The target is a DUF302 domain-containing protein from Brachymonas, possibly just one domain of it.

Target sequence: MPLPSYALTVELQRPLSAALADVRQALEAEGLQILHVVELQEGLMPQAPAQQLLALWAPPLADAMQAEPQLGALLPLGAYVVAVAPNHTHVALQDPMLLAAQTRNREVHKACKTLYVSLRRVVDRLMLGPPITF

The starting minibinder, 63 residues long: PKKLKERYSEKELKILAKAAAKQIRRNLVKPLSKEEIIDRVILNFRRYDGDTFTRKEIEELLQ

In silico complex, binder last:
Amino acid sequence: MPLPSYALTVELQRPLSAALADVRQALEAEGLQILHVVELQEGLMPQAPAQQLLALWAPPLADAMQAEPQLGALLPLGAYVVAVAPNHTHVALQDPMLLAAQTRNREVHKACKTLYVSLRRVVDRLMLGPPITF
Amino acid sequence: PKKLKERYSEKELKILAKAAAKQIRRNLVKPLSKEEIIDRVILNFRRYDGDTFTRKEIEELLQ
Repeated sequence: MPLPSYALTVELQRPLSAALADVRQALEAEGLQILHVVELQEGLMPQAPAQQLLALWAPPLADAMQAEPQLGALLPLGAYVVAVAPNHTHVALQDPMLLAAQTRNREVHKACKTLYVSLRRVVDRLMLGPPITF
Repeated sequence: PKKLKERYSEKELKILAKAAAKQIRRNLVKPLSKEEIIDRVILNFRRYDGDTFTRKEIEELLQ
């Protein structure tokens, strides 16, 4: 039995700046917010690749935290976007089912399932690209 | 809102399907099999107004 995945990922054939724009747009379209962009200073990660850590928020998280306040220690949801090569960007979104796995609280499970669907759709949008219109 | 099949001709649907397949192949690092492309084009059309296309329909559009 394979280990559970902790991230929803996609490998995009585009530069970091373009991928970040697409990630922001896809998150917004699915009702998620970027609360913070965390830049790792050179002193914290020398010779780091071009990258951003993102702190994500979505409405179902409020329900989960109200049902189980300790869950706040595992939040906000993280995303990591990093240049693997000049035209190859790796996108990783935290899988909220990891949070669900830490508790038997049904309200947390319900919120995480809703959030998983939203994040799955974000990944799908990145894979599919913008809608094509005539 | 109308379904894609009602809004567009077969010729226009072919253009949309082929454009979607081309965009998907360009977006992803991993080379995709024919079957993987068909699945993703189905998903692409579903995001418009919930249209459902069969694998056979998409295969025909991509020819």

The target's binding site spans a strand and loop from Val10 to Arg14, nearby His88, a helix including Arg121 to Leu128, and the tail running on to Phe134. The binder meets it with two helices and adjoining loops.

All structures and outcomes here are computational predictions, not experimental measurements. Each variant carries one swap and is compared with the template, the best design so far.

Q: Binder Tyr8, in a loop, packs against target Phe134. Is predicted binding gained or reduced with Tyr8Trp?

A: Neither; it's about the same. Tryptophan still meets Phe134, while binder Glu12 loses touch with it. Either aromatic ring seems able to serve here, and the template keeps tyrosine.

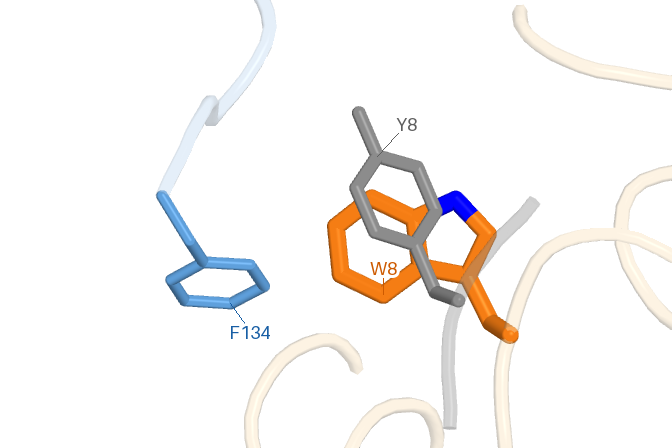
Tyr8Trp beside target Phe134, with the old side chain in gray, the new one in orange and target residues in blue. Here and below, any dashes link polar atoms that lie close in one sampled model; only those that persist from model to model count as bonds in the text.

Q: Binder Leu28, in the loop after the first helix, rests on target Met127. Where does the Leu28Ser variant land relative to the template?

A: Below it in predicted binding. The variant cannot be placed on the target with confidence. A small, polar serine probably offers methionine too little hydrophobic surface.

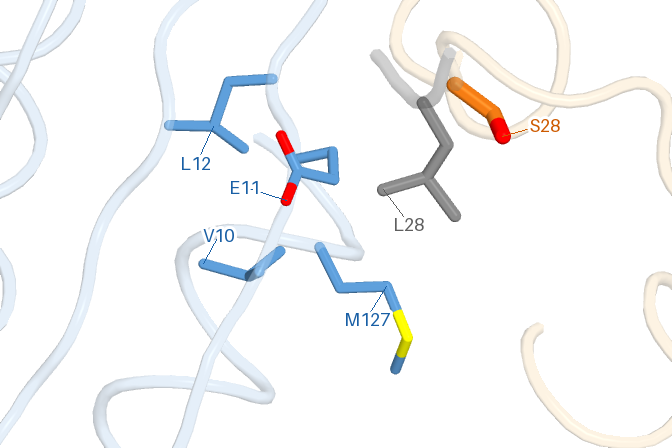
Leu28Ser with target Val10, Glu11, Leu12 and Met127.

Q: Does Leu28Gln, replacing the same partner of target Met127, make this a better binder?

A: No, it is predicted to be a far worse one, with no reliable bound arrangement. Glutamine has the length that serine lacks, but its polar amide is likely a poor neighbour for methionine.

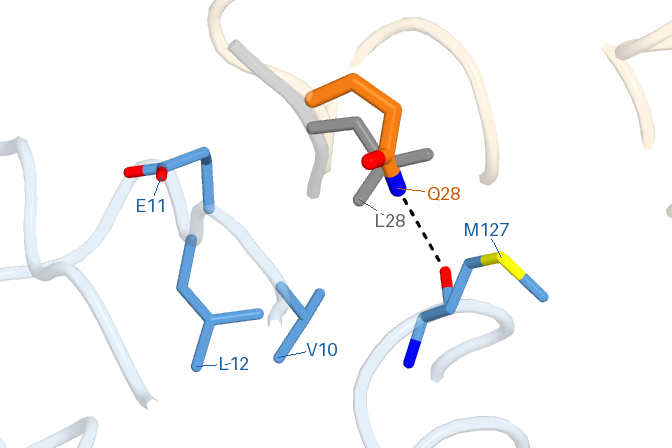
Leu28Gln with target Val10, Glu11, Leu12 and Met127.

Q: Binder Leu43, on the second helix, lies against target Asp124 and Leu128. Is predicted binding preserved in the Leu43Tyr variant?

A: No, it's reduced. Tyrosine keeps both contacts, but others shift. Binder Arg47 gives up target Leu128 and its hydrogen bond to the Gly129 backbone, forming a salt bridge with target Glu30 while nearing the like-charged target Arg121. Binder Asn27 gains a hydrogen bond to the target's Leu126 backbone, and binder Leu16 leaves target Ile132. The bulkier ring may disturb more than it adds.

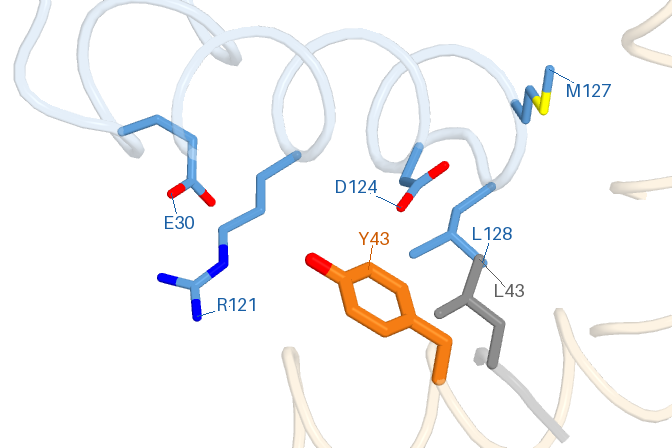
Leu43Tyr with target Glu30, Arg121, Asp124, Met127 and Leu128.

Q: Is predicted binding gained or reduced with Tyr8Gly, at the binder residue that packs against target Phe134?

A: Greatly reduced, and how the variant would sit is uncertain. Glycine removes the ring and makes the backbone more flexible. Since tryptophan is tolerated, a large aromatic side chain seems to be what counts.

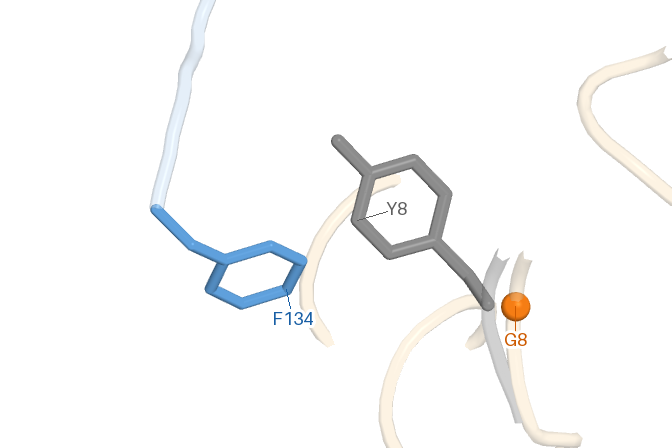
Tyr8Gly laid onto the template's pose, beside target Phe134.

Q: Where does the Leu28Val variant, with another hydrophobic residue at the binder's contact with target Met127, land relative to the template?

A: Below it in predicted binding, without a dependable placement. Valine is shorter than leucine and may not reach far enough.

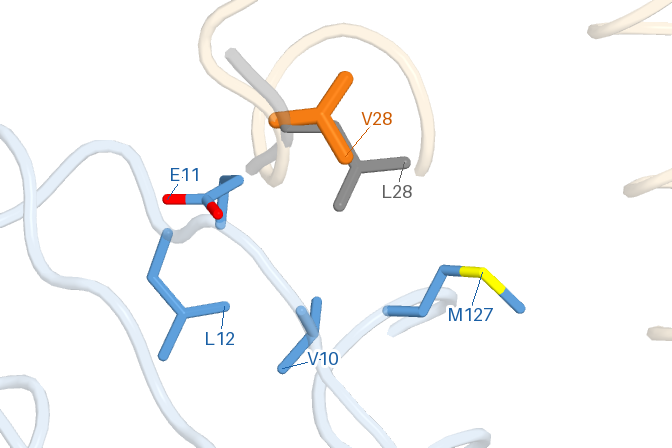
Leu28Val with target Val10, Glu11, Leu12 and Met127.

Q: Isoleucine is an isomer of leucine. Does Leu28Ile, again at the contact with target Met127, make this a better binder?

A: No, a worse one by prediction, and the modelled complex is again doubtful. Like valine, isoleucine branches next to the backbone. Taken together, these swaps suggest that the position needs leucine's shape as well as its hydrophobicity.

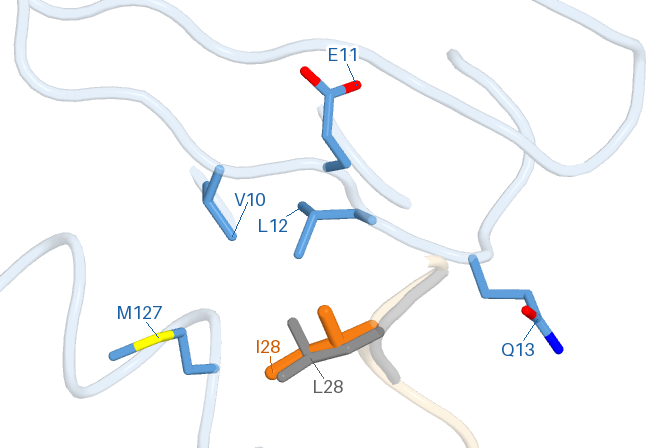
Leu28Ile with target Val10, Glu11, Leu12, Gln13 and Met127.

Q: Binder Asn27, ending the first helix, pairs backbone to backbone with target Gln13 and hydrogen-bonds to the target's Met127 backbone. Is predicted binding preserved in the Asn27Ser variant?

A: No, it's sharply reduced, and no trustworthy complex emerges. Asparagine links two separate stretches of the target, and the shorter serine probably cannot span the gap.

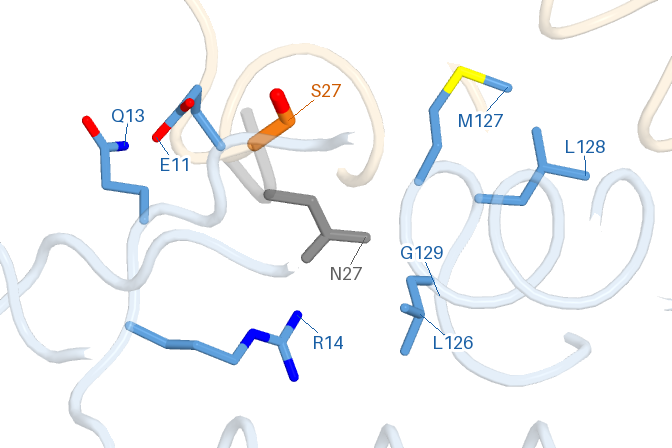
Asn27Ser laid onto the template's pose, near target Glu11, Gln13, Arg14 and Leu126 to Gly129.

Q: Binder Arg40, on the second helix, leans on target Met127. Is predicted binding gained or reduced with Arg40Ile?

A: Reduced by a wide margin, leaving the binder's position unclear. Arginine's long, flexible stem can pack against methionine while its charged tip stays in water. Isoleucine, although hydrophobic, may be too short and stiff to substitute.

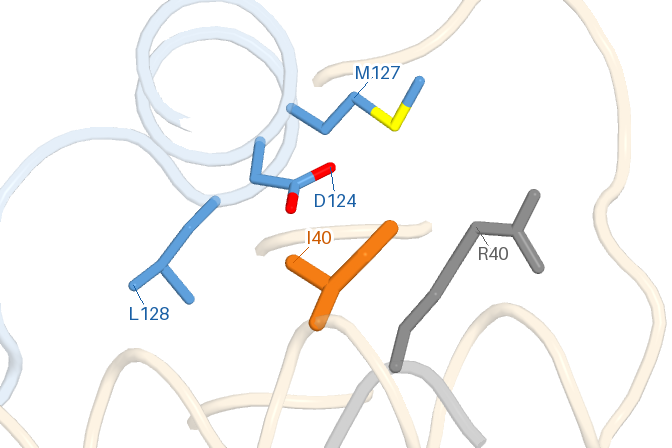
Arg40Ile with target Asp124, Met127 and Leu128.

Q: Where does the Leu43Arg variant, changing the binder residue against target Asp124 and Leu128, land relative to the template?

A: Below it in predicted binding. Arginine could in principle pair with Asp124, but no convincing complex is found. As tyrosine also fares worse, this spot may prefer a compact, nonpolar side chain.

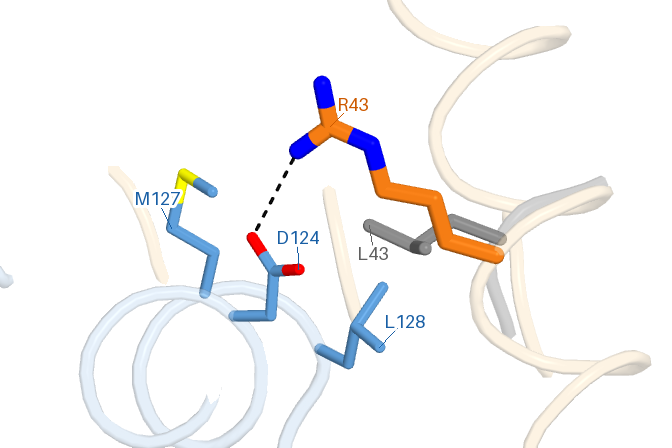
Leu43Arg with target Asp124, Met127 and Leu128.

Q: Binder Pro31, in the loop between the helices, has no lasting contact with the target. Does Pro31Lys make this a better binder?

A: Yes, it is predicted to, and the variant becomes the template. Lysine makes no lasting contact either, and binder Leu43 loses its packing on target Leu128. The contacts don't explain the gain; removing proline's constraint may let the loop settle differently.

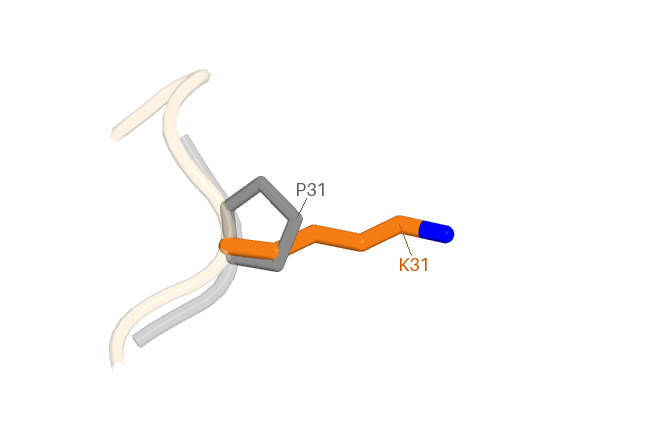
Pro31Lys, with no target residue near enough to draw.

Q: Binder Arg26, late in the first helix, hydrogen-bonds through its backbone to target Gln13. Is predicted binding preserved in the Arg26Leu variant?

A: No, it's greatly reduced. Leucine only grazes Gln13, and the hydrogen bond is gone. Binder Asn27 gains a bond to the target's Leu126 backbone and binder Leu43 regains target Leu128, but these don't compensate. A long polar side chain may better suit this polar edge of the site.

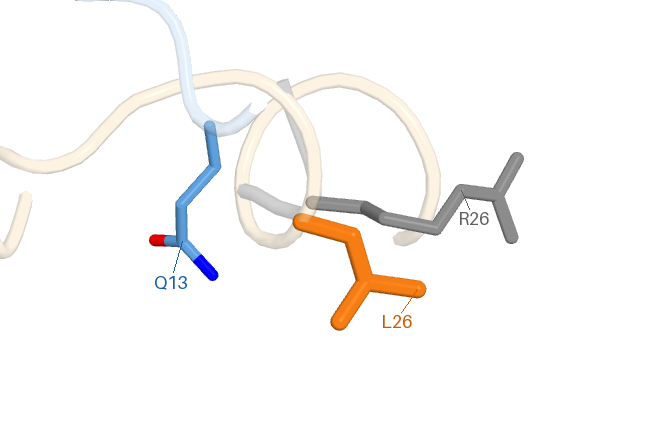
Arg26Leu beside target Gln13.

Q: Binder Ile15, on the first helix, packs against target Phe134. Is predicted binding gained or reduced with Ile15Glu?

A: Reduced. Glutamate still touches Phe134, and binder Leu43 regains target Leu128, but binder Arg26 loses its bond to target Gln13. A negative charge is probably a poorer partner for the aromatic ring than isoleucine's hydrocarbon.

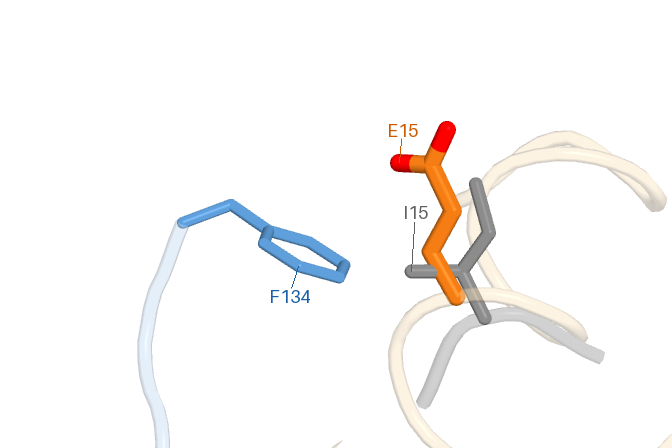
Ile15Glu beside target Phe134.

Q: In the template, binder Arg47 on the second helix packs against target Leu128 and Pro131 and hydrogen-bonds to the Gly129 backbone. Where does the Arg47His variant land relative to the template?

A: Above it in predicted binding, so this swap is carried forward too. Histidine packs against target Arg121, Arg125 and Leu128. Binder Tyr48 now meets target Leu128 and Pro130, and trades its hydrogen bond to the Ile132 backbone for one to Gly129. Binder Gln23 leaves target Ile132, and binder Arg26 loses its bond to target Gln13. A mostly neutral ring likely sits more comfortably beside two arginines than another positive charge would.

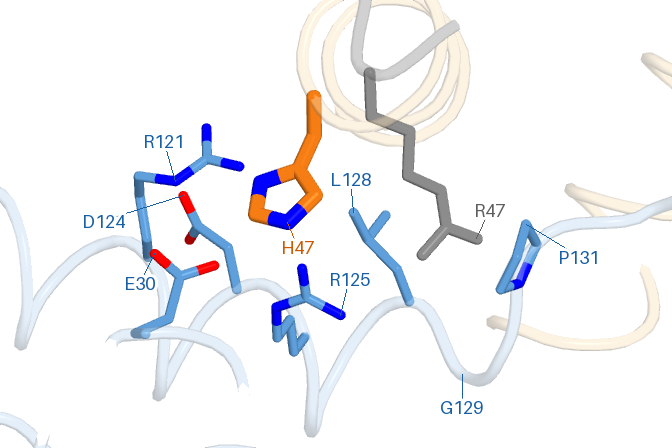
Arg47His with target Glu30, Arg121, Asp124, Arg125, Leu128, Gly129 and Pro131.

Q: Binder Lys14, on the first helix, makes no consistent contact with the target. Does Lys14Arg make this a better binder?

A: Yes, it does in the prediction, and it joins the template. Arginine has no consistent contact either, but binder Ile24 now packs against target Met127, and binder Arg26 recovers its bond to target Gln13. The effect appears indirect, perhaps through how the helix sits.

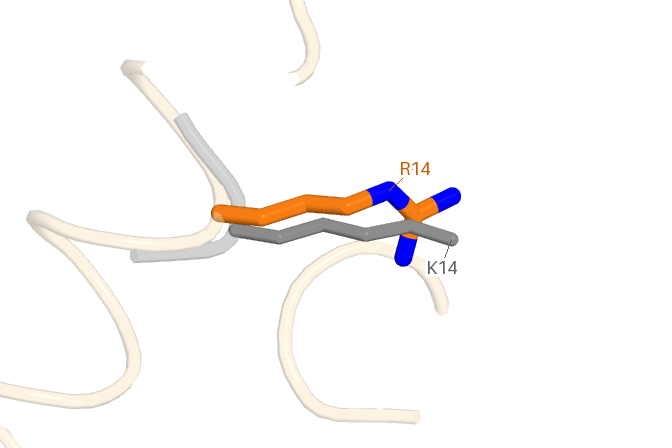
Lys14Arg, with no target residue near enough to draw.

Q: Binder Leu28 still rests on target Met127 in the updated template. Is predicted binding preserved when Leu28Ser is made here?

A: No, it's far lower. Serine leaves Met127 and merely brushes target Gln13. Binder Ile24 and Asn27 also lose their hold on Met127, and binder Arg26 loses its bond to Gln13. Leucine thus seems to support the neighbouring contacts as well as making its own.

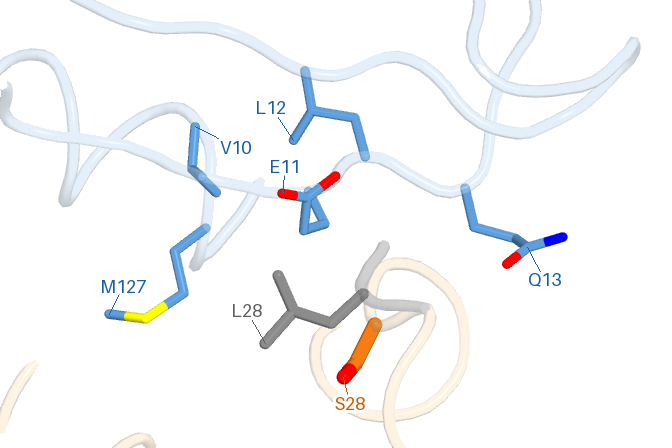
Leu28Ser in the updated template, with target Val10 to Gln13 and Met127.

The best design carries Pro31Lys, Arg47His and Lys14Arg. It is predicted to bind far better than the starting design, and its interface is modelled with confidence.

Its sequence: PKKLKERYSEKELRILAKAAAKQIRRNLVKKLSKEEIIDRVILNFRHYDGDTFTRKEIEELLQ

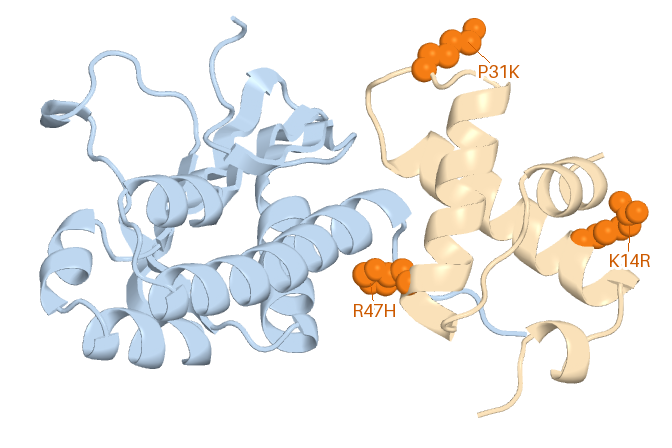
The final complex, with the target in pale blue, the binder in pale orange and the side chains that differ from the start as orange spheres.

The predictions favor a binder that surrounds target Met127 and Leu128. Binder position 28 wants leucine, since polar residues and even valine or isoleucine fall short. Position 40 prefers long arginine to isoleucine, and position 43 prefers leucine to tyrosine or arginine. Binder Ile24 and Asn44 also pack here, though neither is varied.

Along the target's strand and loop, the modelled interface relies on backbone hydrogen bonds from binder Arg26 and Asn27 to Gln13, and from binder Val29 to Glu11. Shortening Asn27 to serine or making Arg26 a leucine is strongly disfavored.

At the target's tail, Phe134 favors an aromatic ring at binder position 8 and a hydrophobic side chain at 15, so glycine at the former and glutamate at the latter are best avoided. Beside target Arg121 and Arg125, histidine is preferred to arginine at binder position 47. Away from the contact surface, the predictions also favor lysine at binder position 31 and arginine at 14.